The target was the Gnk2-homologous domain of putative cysteine-rich repeat secretory protein 19 from Arabidopsis thaliana.

Target sequence: PSAKNLIGNSISLEERLHLLNNLTKIAVTKIDKNIEGIKKPVLYAAGEKRLGTKSLYGMVQCSADLSVQGCNECMLYYIVHFQECWESKQGVRVLSRSCNFRYELYPF

Starting nanobody binder, numbered sequentially along the chain: QVQLVESGGGVVQPGRSLRLSCAASGFTSGVLTMGWYRQAPGKQRELVARIIIPFNKINYADSVKGRFTISRDNSKNTMYLQMNSLKPEDTAVYYCAALRLTSDGLLYMHWGQGTQVTVSS

This is the structural model for those sequences.
């Protein structure tokens, strides 16, 4: 995964977690209705969070074949298991077969 | 409500040891990691050691590997950091931290108030 260090930057771990929390919730709750009324979550979200003079941009995506529970579990696994890798970085992409997330200080 | 209280900090000479304790209370469920961070004057807070509870995995900062040991006593809801072979560079406020998943599916970091460790001759 691509990453940038947060040297001299005050974007906190808590703010990055909050963005990822929010995007994951949107991804699993926003419904993209199929033709026959089958309700299926979009399993994708992108957005930004204003942090003083800066903005943090993020995205979350789960494989279309995952359940809501599967997407939540995948996101939790990679957020928690790779915390040491992303928590010090101002930009990162964590990519797996089942889900991925990314945040940056610039739109992407 | 999760509360984390550190103890065991102090002033010691280089080469000596300290053991930090973190008493946790108010846990119901959902704690995913517990660990120690430190912040020296003028520096950013940095990870020292973390236990990733669901996977029983431990992370250490490179600067403390082989010298520090994190452990947890589940029966007492207490986490420890054994700090051996202390160096002046280890001087910092040490914070106990926990990552918790709420029933609403949100991840929160909980922090203790910190305990000062000073290593000087």
């Amino acid at each position: 995964p691509s990453a940038k260090n947060l040297i001299g930057n005050s974007i906190s771990l808590e703010e990055r977690l909050h963005l990822l929390n929010n995007l994951t919730k949107i991804a699993v709750t926003k419904i993209d209705k199929n033709i026959e009324g089958i309700k299926k979550p979009v399993l994708y979200a992108a957005g930004e969070k204003r942090l003083g003079t800066k903005s943090l941009y993020g995205m979350v995506q789960c494989s279309a074949d995952l359940s809501v529970q599967g997407c939540n579990e995948c996101m939790l696994y990679y957020i928690v298991h790779f915390q040491e890798c992303w928590e010090s970085k101002q930009g990162v992409r964590v990519l797996s077969r089942s889900c991925n997330f990314r945040y940056e200080l610039y739109p992407f | 409500q999760v509360q984390l209280v550190e103890s065991g900090g102090g002033v010691v000479q280089p080469g000596r040891s300290l053991r930090l304790s973190c008493a946790a209370s108010g846990f119901t469920s959902g704690v995913l990691t517990m660990g120690w961070y430190r912040q020296a004057p003028g520096k950013q807070r940095e990870l020292v050691a973390r236990i990733i509870i669901p996977f029983n995995k431990i992370n250490y900062a490179d600067s403390v590997k082989g010298r520090f040991t994190i452990s947890r006593d589940n029966s007492k809801n207490t986490m420890y950091l054994q700090m051996n072979s202390l160096k002046p560079e280890d001087t910092a406020v040490y914070y106990c931290a926990a990552l918790r998943l709420t029933s609403d599916g949100l991840l929160y970091m909980h922090w203790g108030q910190g305990t000062q460790v000073t290593v000087s001759s």

All structures and changes in binding described here were predicted by computation, and none was measured in an experiment.

## Step 1: Positions 57 and 59

Swapping Lys57 to Arg and Asn59 to His in the binder's CDR2 was predicted to be helpful, and this design became the current lead. Lys57 had simply rested against target His81, whereas arginine's branched, charged tip allowed hydrogen bonds to that residue's side chain and backbone and a salt bridge to target Glu84. His59 kept the asparagine's contact with Glu84, and binder Arg50 also paired with that glutamate. The two swaps shared the credit.

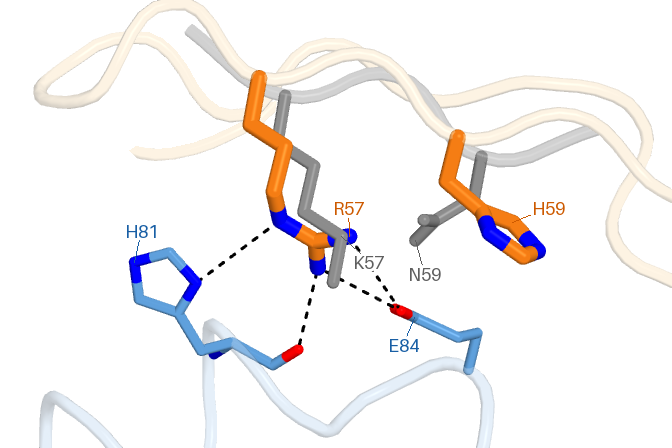
Lys57 to Arg and Asn59 to His beside target His81 and Glu84, with old side chains gray, new ones orange and target residues blue. Only one of the repeated predictions is pictured each time, with dashes for its possible hydrogen bonds; the text goes by what most predictions agree on, which may be fewer bonds.

## Step 2: Positions 32, 103 and 109

Leu32 to Gln, Ser103 to Thr and Met109 to Tyr left the ranking about level and were not kept. In CDR3, Met109 had touched only target Leu13, while the tyrosine also reached Glu14 and Leu17 and hydrogen-bonded to Gln83. Gln32, in CDR1, added target Val80 to an existing contact with Leu76, and position 103 stayed unengaged. The loss of binder Arg57's salt bridge may have offset these gains.

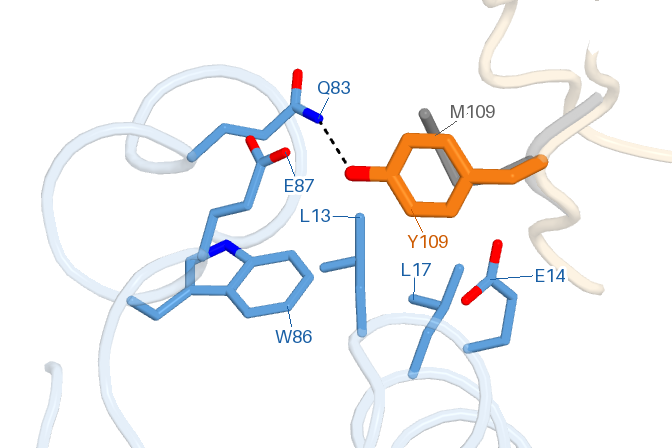
Met109 to Tyr among target Leu13, Glu14, Leu17, Gln83, Trp86 and Glu87.

## Step 3: Positions 33, 59 and 109

With Thr33 to Gly, His59 to Asn and Met109 to Gln, the design ranked far lower than the current lead. Glycine gave up threonine's faint contact with target Val80 and Gln83, Asn59 hydrogen-bonded to target Glu84, and Gln109 still met target Leu13. Binder Arg57 lost its salt bridge and its bond to the target backbone. Glycine may have loosened CDR1, or glutamine may have suited the leucine poorly, but no swap was isolated.

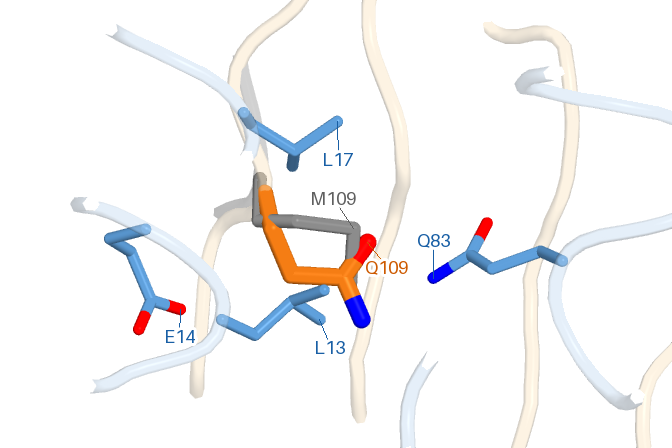
Met109 to Gln near target Leu13, Glu14, Leu17 and Gln83.

## Step 4: Positions 32 and 109

Leu32 to Gln and Met109 to Tyr were predicted to be harmless, with no gain to carry forward. Gln32 again added target Val80. The tyrosine covered much more than methionine had, extending to target Trp86 and hydrogen-bonding to Gln83 and Glu87, but binder Arg57 again lost its salt bridge. The similar result in step 2 suggested that Ser103 to Thr had mattered little.

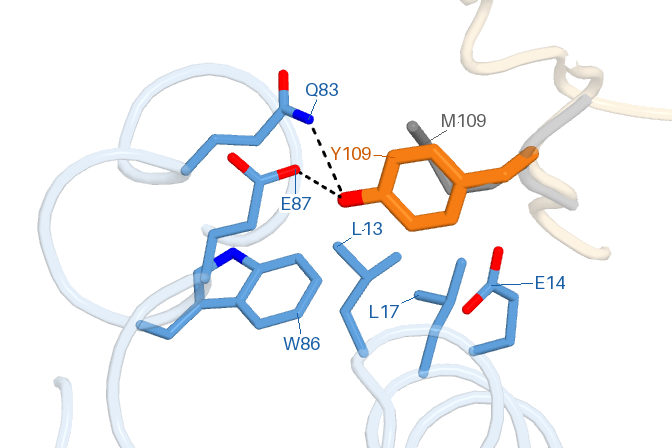
Met109 to Tyr with target Leu13, Glu14, Leu17, Gln83, Trp86 and Glu87.

## Step 5: Positions 33 and 50

The pairing of Thr33 to Lys with Arg50 to Thr was predicted to be very harmful. Lysine engaged target Val80 and Gln83 more fully than Thr33 had. In CDR2, however, Arg50 had lain against Gln83 and formed salt bridges with target Glu84 and Glu87, and the short, neutral threonine reached none of them. Losing that charge pairing was a likely cause.

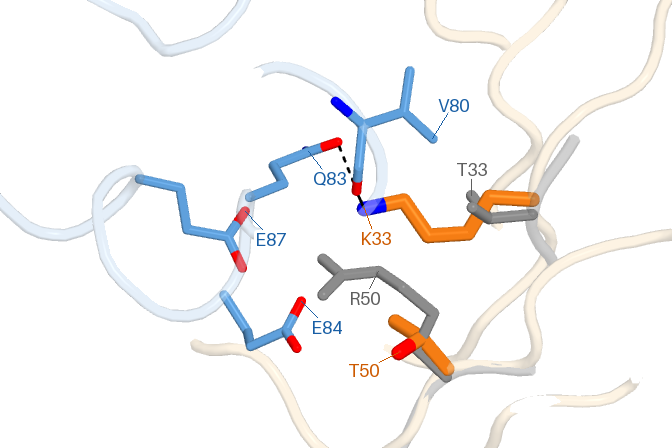
Thr33 to Lys and Arg50 to Thr opposite target Val80, Gln83, Glu84 and Glu87.

## Step 6: Positions 28 and 52

After Thr28 to Ile and Ile52 to Asn, the design ranked about the same, so the current lead stood. Neither residue at CDR1 position 28 had a steady partner. In CDR2, Asn52 preserved isoleucine's contact with target His81 and added a hydrogen bond, which an amide can offer a histidine and a hydrocarbon cannot. That bond brought no evident gain here.

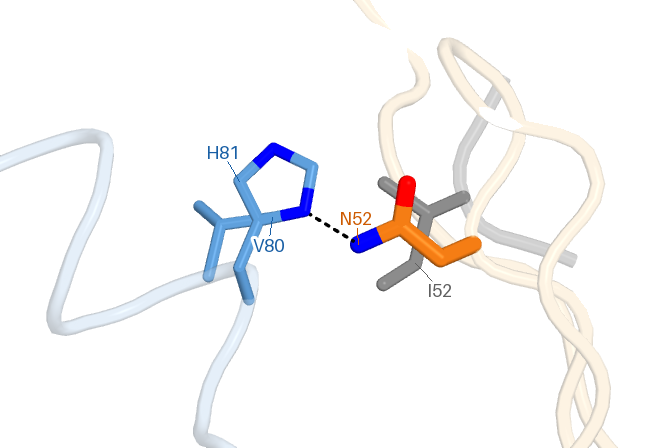
Ile52 to Asn beside target Val80 and His81.

## Step 7: Positions 107 and 109

Two CDR3 swaps, Leu107 to Met and Met109 to Val, ranked lower. Met107 retained leucine's contacts with target Leu17, Leu76 and Ile79 and its backbone hydrogen bond to Asn21, while Val109 touched target Glu14 as well as Leu13. Binder Ile52 slipped off target His81, but the contacts gave no clear explanation for the drop.

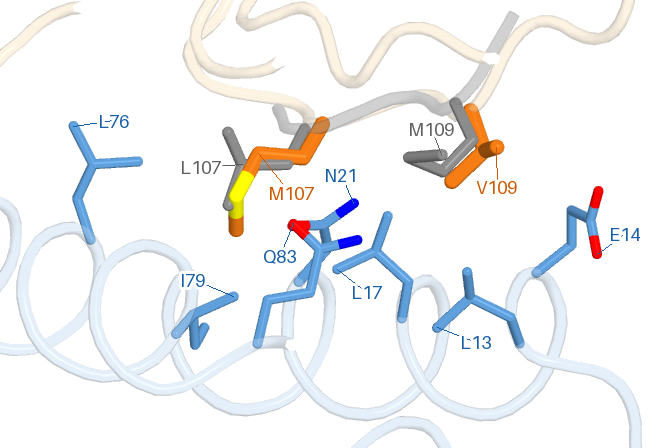
Leu107 to Met and Met109 to Val among target Leu13, Glu14, Leu17, Asn21, Leu76 and Ile79.

## Step 8: Positions 32, 52 and 109

Combining Leu32 to Gln, Ile52 to Asn and Met109 to Tyr gave a design that ranked slightly higher and became the current lead. Gln32 moved from target Leu76 to Val80 and His81, and both new amides hydrogen-bonded to that histidine. Tyr109 spread beyond target Leu13 to Glu14 and Leu17 and bonded to Gln83. All three swaps had appeared in level-ranking designs, so the small benefit may have depended on their combination.

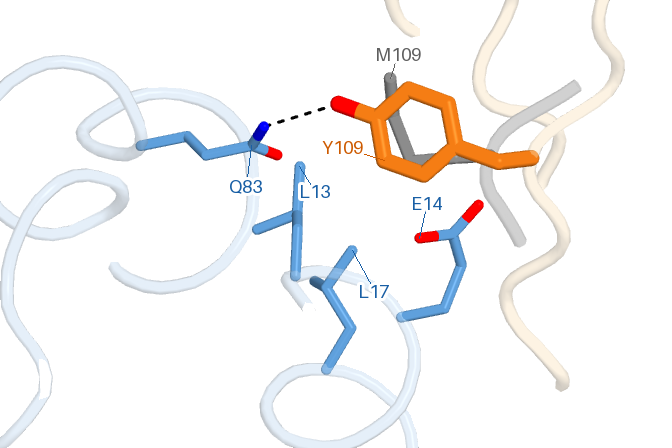
Met109 to Tyr against target Leu13, Glu14, Leu17 and Gln83.

## Step 9: Positions 32 and 109

Gln32 to Ile with Tyr109 to His ranked far lower. Isoleucine stayed against target Val80 but could not hydrogen-bond to His81, and binder Asn52 lost its own bond there. His109 kept most of tyrosine's partners, including the hydrogen bond to target Gln83. A smaller ring and the lost polar contacts may both have contributed, though the size of the fall was hard to explain.

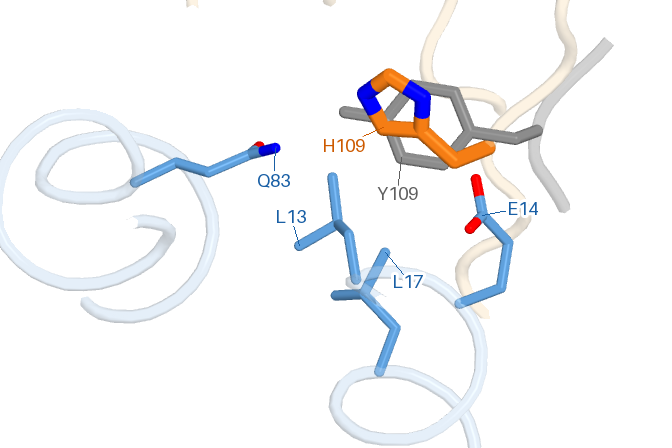
Tyr109 to His near target Leu13, Glu14, Leu17 and Gln83.

## Step 10: Positions 54 and 108

Pro54 to Lys in CDR2 and Tyr108 to Val in CDR3 were together predicted to be helpful, and both entered the current lead. Lysine gave up proline's contact with target His81, and valine only grazed target Leu17 where tyrosine had lacked a steady partner. The benefit may have been indirect, through resettled loops: binder Gln32 gained contact with target Leu76, binder Leu106 with target Asn21, and binder Thr33 hydrogen-bonded to target Gln83.

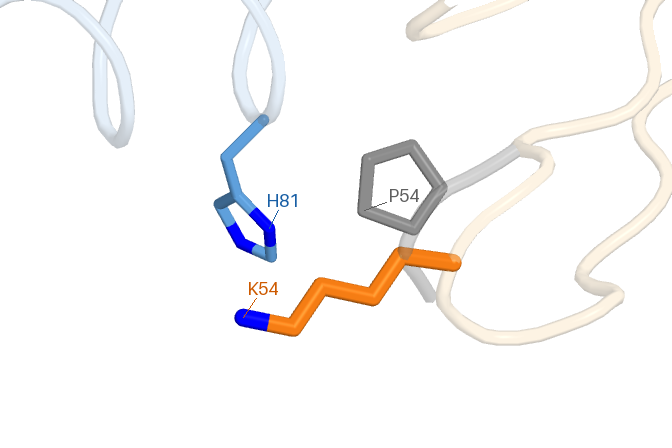
Pro54 to Lys beside target His81.

## Step 11: Positions 32, 33 and 50

A design carrying Gln32 to Phe, Thr33 to Ser and Arg50 to Leu ranked far lower. It could not be placed reliably on the target, so its contacts were unknown. The old residues had engaged target Leu76, Val80, Gln83, Glu84 and Glu87. Leucine could not replace arginine's salt bridges, which, as in step 5, made the missing charge a plausible cause.

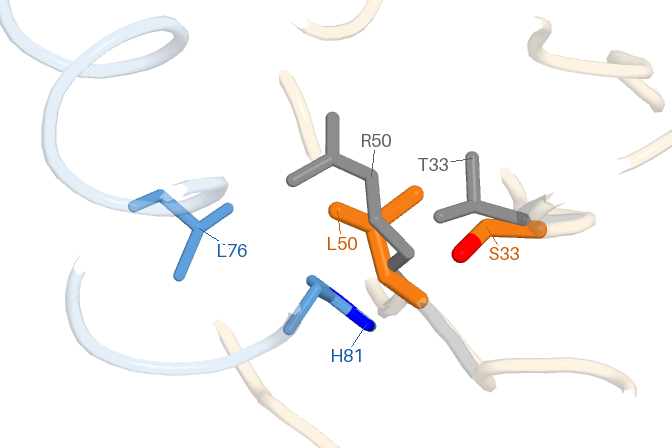
Arg50 to Leu and Thr33 to Ser with target Leu76 and His81, the old binder overlaid on the new pose.

## Step 12: Positions 33 and 106

Changing Thr33 to Ser and Leu106 to His was predicted to be harmful. Serine's hydroxyl preserved the hydrogen bond to target Gln83. In CDR3, Leu106 had sat against target Asn21, but histidine merely brushed Asn21 and Lys25. This looser fit may have mattered, as may binder Tyr109's lost hydrogen bond to Gln83.

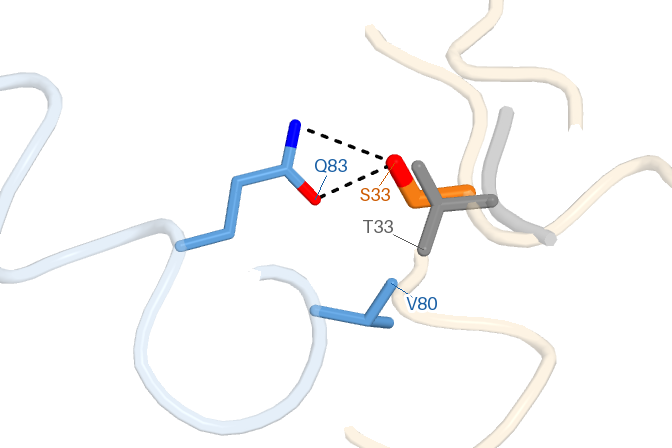
Thr33 to Ser next to target Val80 and Gln83.

## Step 13: Positions 32 and 50

With Gln32 to Met and Arg50 to Lys, the binder ranked lower. Methionine held target Val80 but left Leu76. Lysine hydrogen-bonded to target Gln83 and kept the salt bridge to Glu87, but not the one to Glu84. Arginine's broad guanidinium group may have spanned the glutamates better than a compact amine, although the accompanying swap left this uncertain.

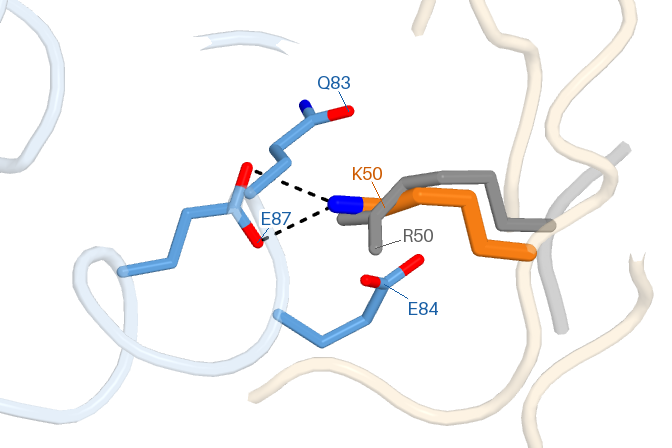
Arg50 to Lys facing target Gln83, Glu84 and Glu87.

## Step 14: Positions 32, 57 and 101

Gln32 to Phe, Arg57 to Thr and Leu101 to Ala were jointly predicted to be harmful. Arg57 no longer had a steady partner in the current lead, and threonine found none. Both Gln32 and CDR3's Leu101 had touched target Leu76, whereas Phe32 met only Val80 and the small alanine reached nothing. Reduced cover over that hydrophobic leucine was a reasonable explanation.

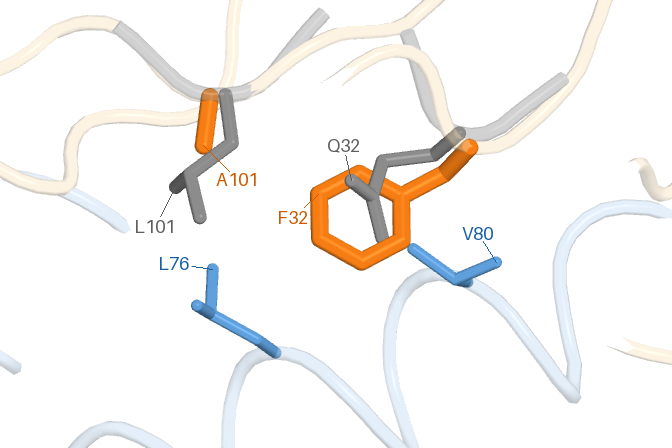
Gln32 to Phe and Leu101 to Ala by target Leu76 and Val80.

## Step 15: Positions 32, 59 and 100

The set of Gln32 to Leu, His59 to Asn and Arg100 to Glu ranked lower. Leu32 kept target Val80 but lost Leu76, and Asn59 took over histidine's contact with target Glu84. Position 100, in CDR3, made no steady contact with either charge. Elsewhere, binder Tyr109 drew away from target Glu14 and Leu17.

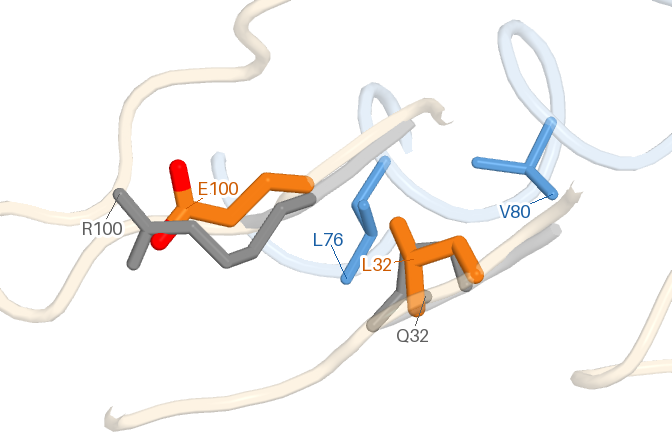
Gln32 to Leu and Arg100 to Glu with target Leu76 and Val80.

## Step 16: Positions 32 and 59

On their own, Gln32 to Leu and His59 to Asn were predicted to be harmless, and the current lead stayed. Their contacts matched those in step 15, but binder Tyr109 kept its partners. The comparison pointed to Arg100 to Glu as the damaging swap in that design. Reversing the charge perhaps disturbed CDR3 or was unfavorable near an acidic target surface.

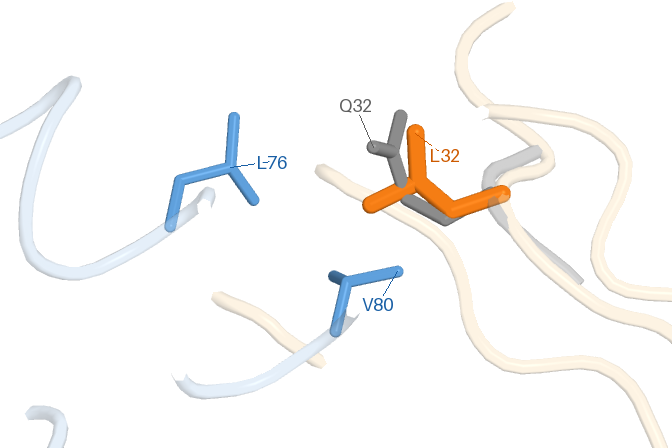
Gln32 to Leu beside target Leu76 and Val80.

## Step 17: Positions 107 and 109

Swapping Leu107 to Trp and Tyr109 to Arg was predicted to be severely harmful. Tryptophan reached target Thr24 and Met75 but left Leu17, and arginine traded tyrosine's broad contacts and hydrogen bonds for a salt bridge to target Glu14. The whole binder shifted, breaking the bonds from its Thr33 and Tyr37 to target Gln83 and Glu87. Excess bulk, the loss of the tyrosine ring, or both may have displaced it.

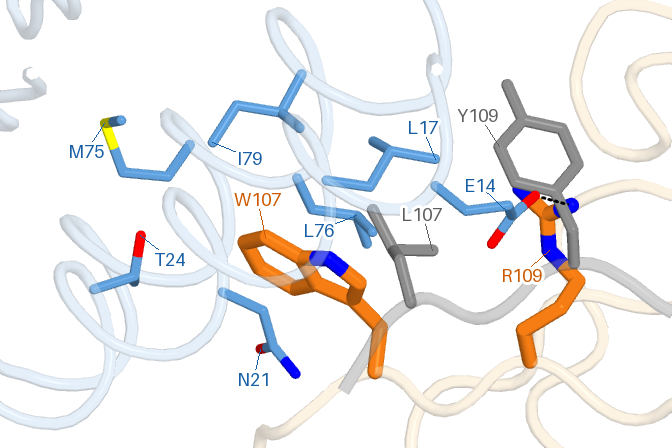
Leu107 to Trp and Tyr109 to Arg among target Glu14, Leu17, Asn21, Thr24, Met75, Leu76 and Ile79.

## Step 18: Positions 59 and 106

His59 to Arg plus Leu106 to Thr ranked lower than the current lead. Arginine added a salt bridge to target Glu84, which histidine had only touched, and threonine kept leucine's contact with target Asn21 while also reaching Lys25. These apparent gains did not account for the result.

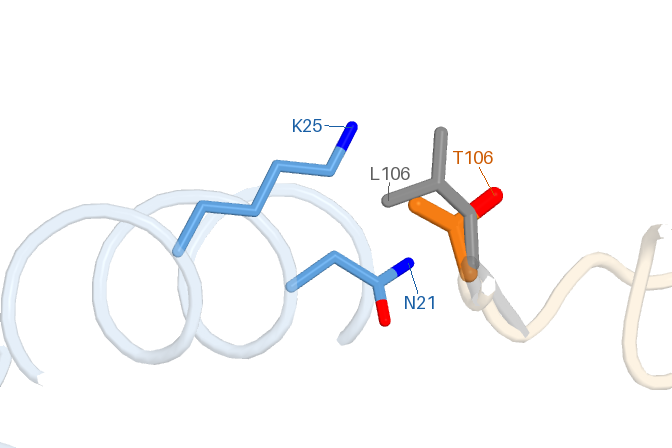
Leu106 to Thr near target Asn21 and Lys25.

## Step 19: Positions 101 and 106

Leu101 to Met and Leu106 to Tyr were predicted to be harmless but were not adopted. Like the leucines before them, methionine lay against target Leu76 and tyrosine against target Asn21. Both positions seemed to accept another large side chain with ample nonpolar surface.

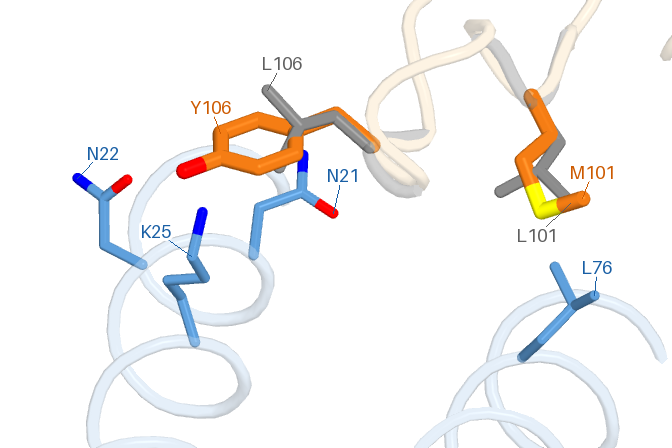
Leu106 to Tyr and Leu101 to Met with target Asn21, Asn22, Lys25 and Leu76.

## The resulting design

The best design overall came from step 10 and ranked far higher than the start, with a confidently predicted interface. It carried Leu32 to Gln, Ile52 to Asn, Pro54 to Lys, Lys57 to Arg, Asn59 to His, Tyr108 to Val and Met109 to Tyr.

Final sequence: QVQLVESGGGVVQPGRSLRLSCAASGFTSGVQTMGWYRQAPGKQRELVARINIKFNRIHYADSVKGRFTISRDNSKNTMYLQMNSLKPEDTAVYYCAALRLTSDGLLVYHWGQGTQVTVSS

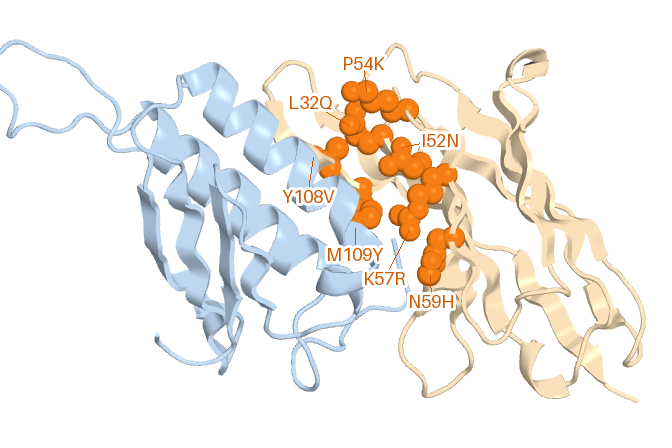
The whole final complex, with the target pale blue, the binder pale orange and side chains that differ from the start as orange spheres.

## What the predictions favored

On the target's hydrophobic helical surface, the predictions favored binder Leu107 across Leu17, Leu76, Ile79 and Val80, with its backbone bonded to Asn21. Sizeable side chains suited binder positions 101 (leucine or methionine) and 106 (leucine or tyrosine). Binder Tyr109 covered target Leu13, Glu14, Leu17 and Trp86 while hydrogen-bonding to Gln83 and Glu87.

On the polar surface, they favored binder Arg50 spanning target Glu84 and Glu87, and the hydroxyl of binder Thr33 at target Gln83. The binder's framework residues Tyr37, Gln44 and Trp111, never varied, bonded to target Glu87, Ser10 and Glu14 respectively. Binder Gln32 and His59 could revert together without evident cost, while Asn52, Lys54, Arg57 and Val108 arrived in helpful steps but ended with little direct contact.

The changes to avoid, mostly inferred from combined swaps, were replacing Arg50 or Leu107, exchanging Tyr109 for histidine or arginine, and placing glycine at 33, glutamate at 100, alanine at 101, or histidine or threonine at 106. Added contacts alone did not reliably improve predicted binding.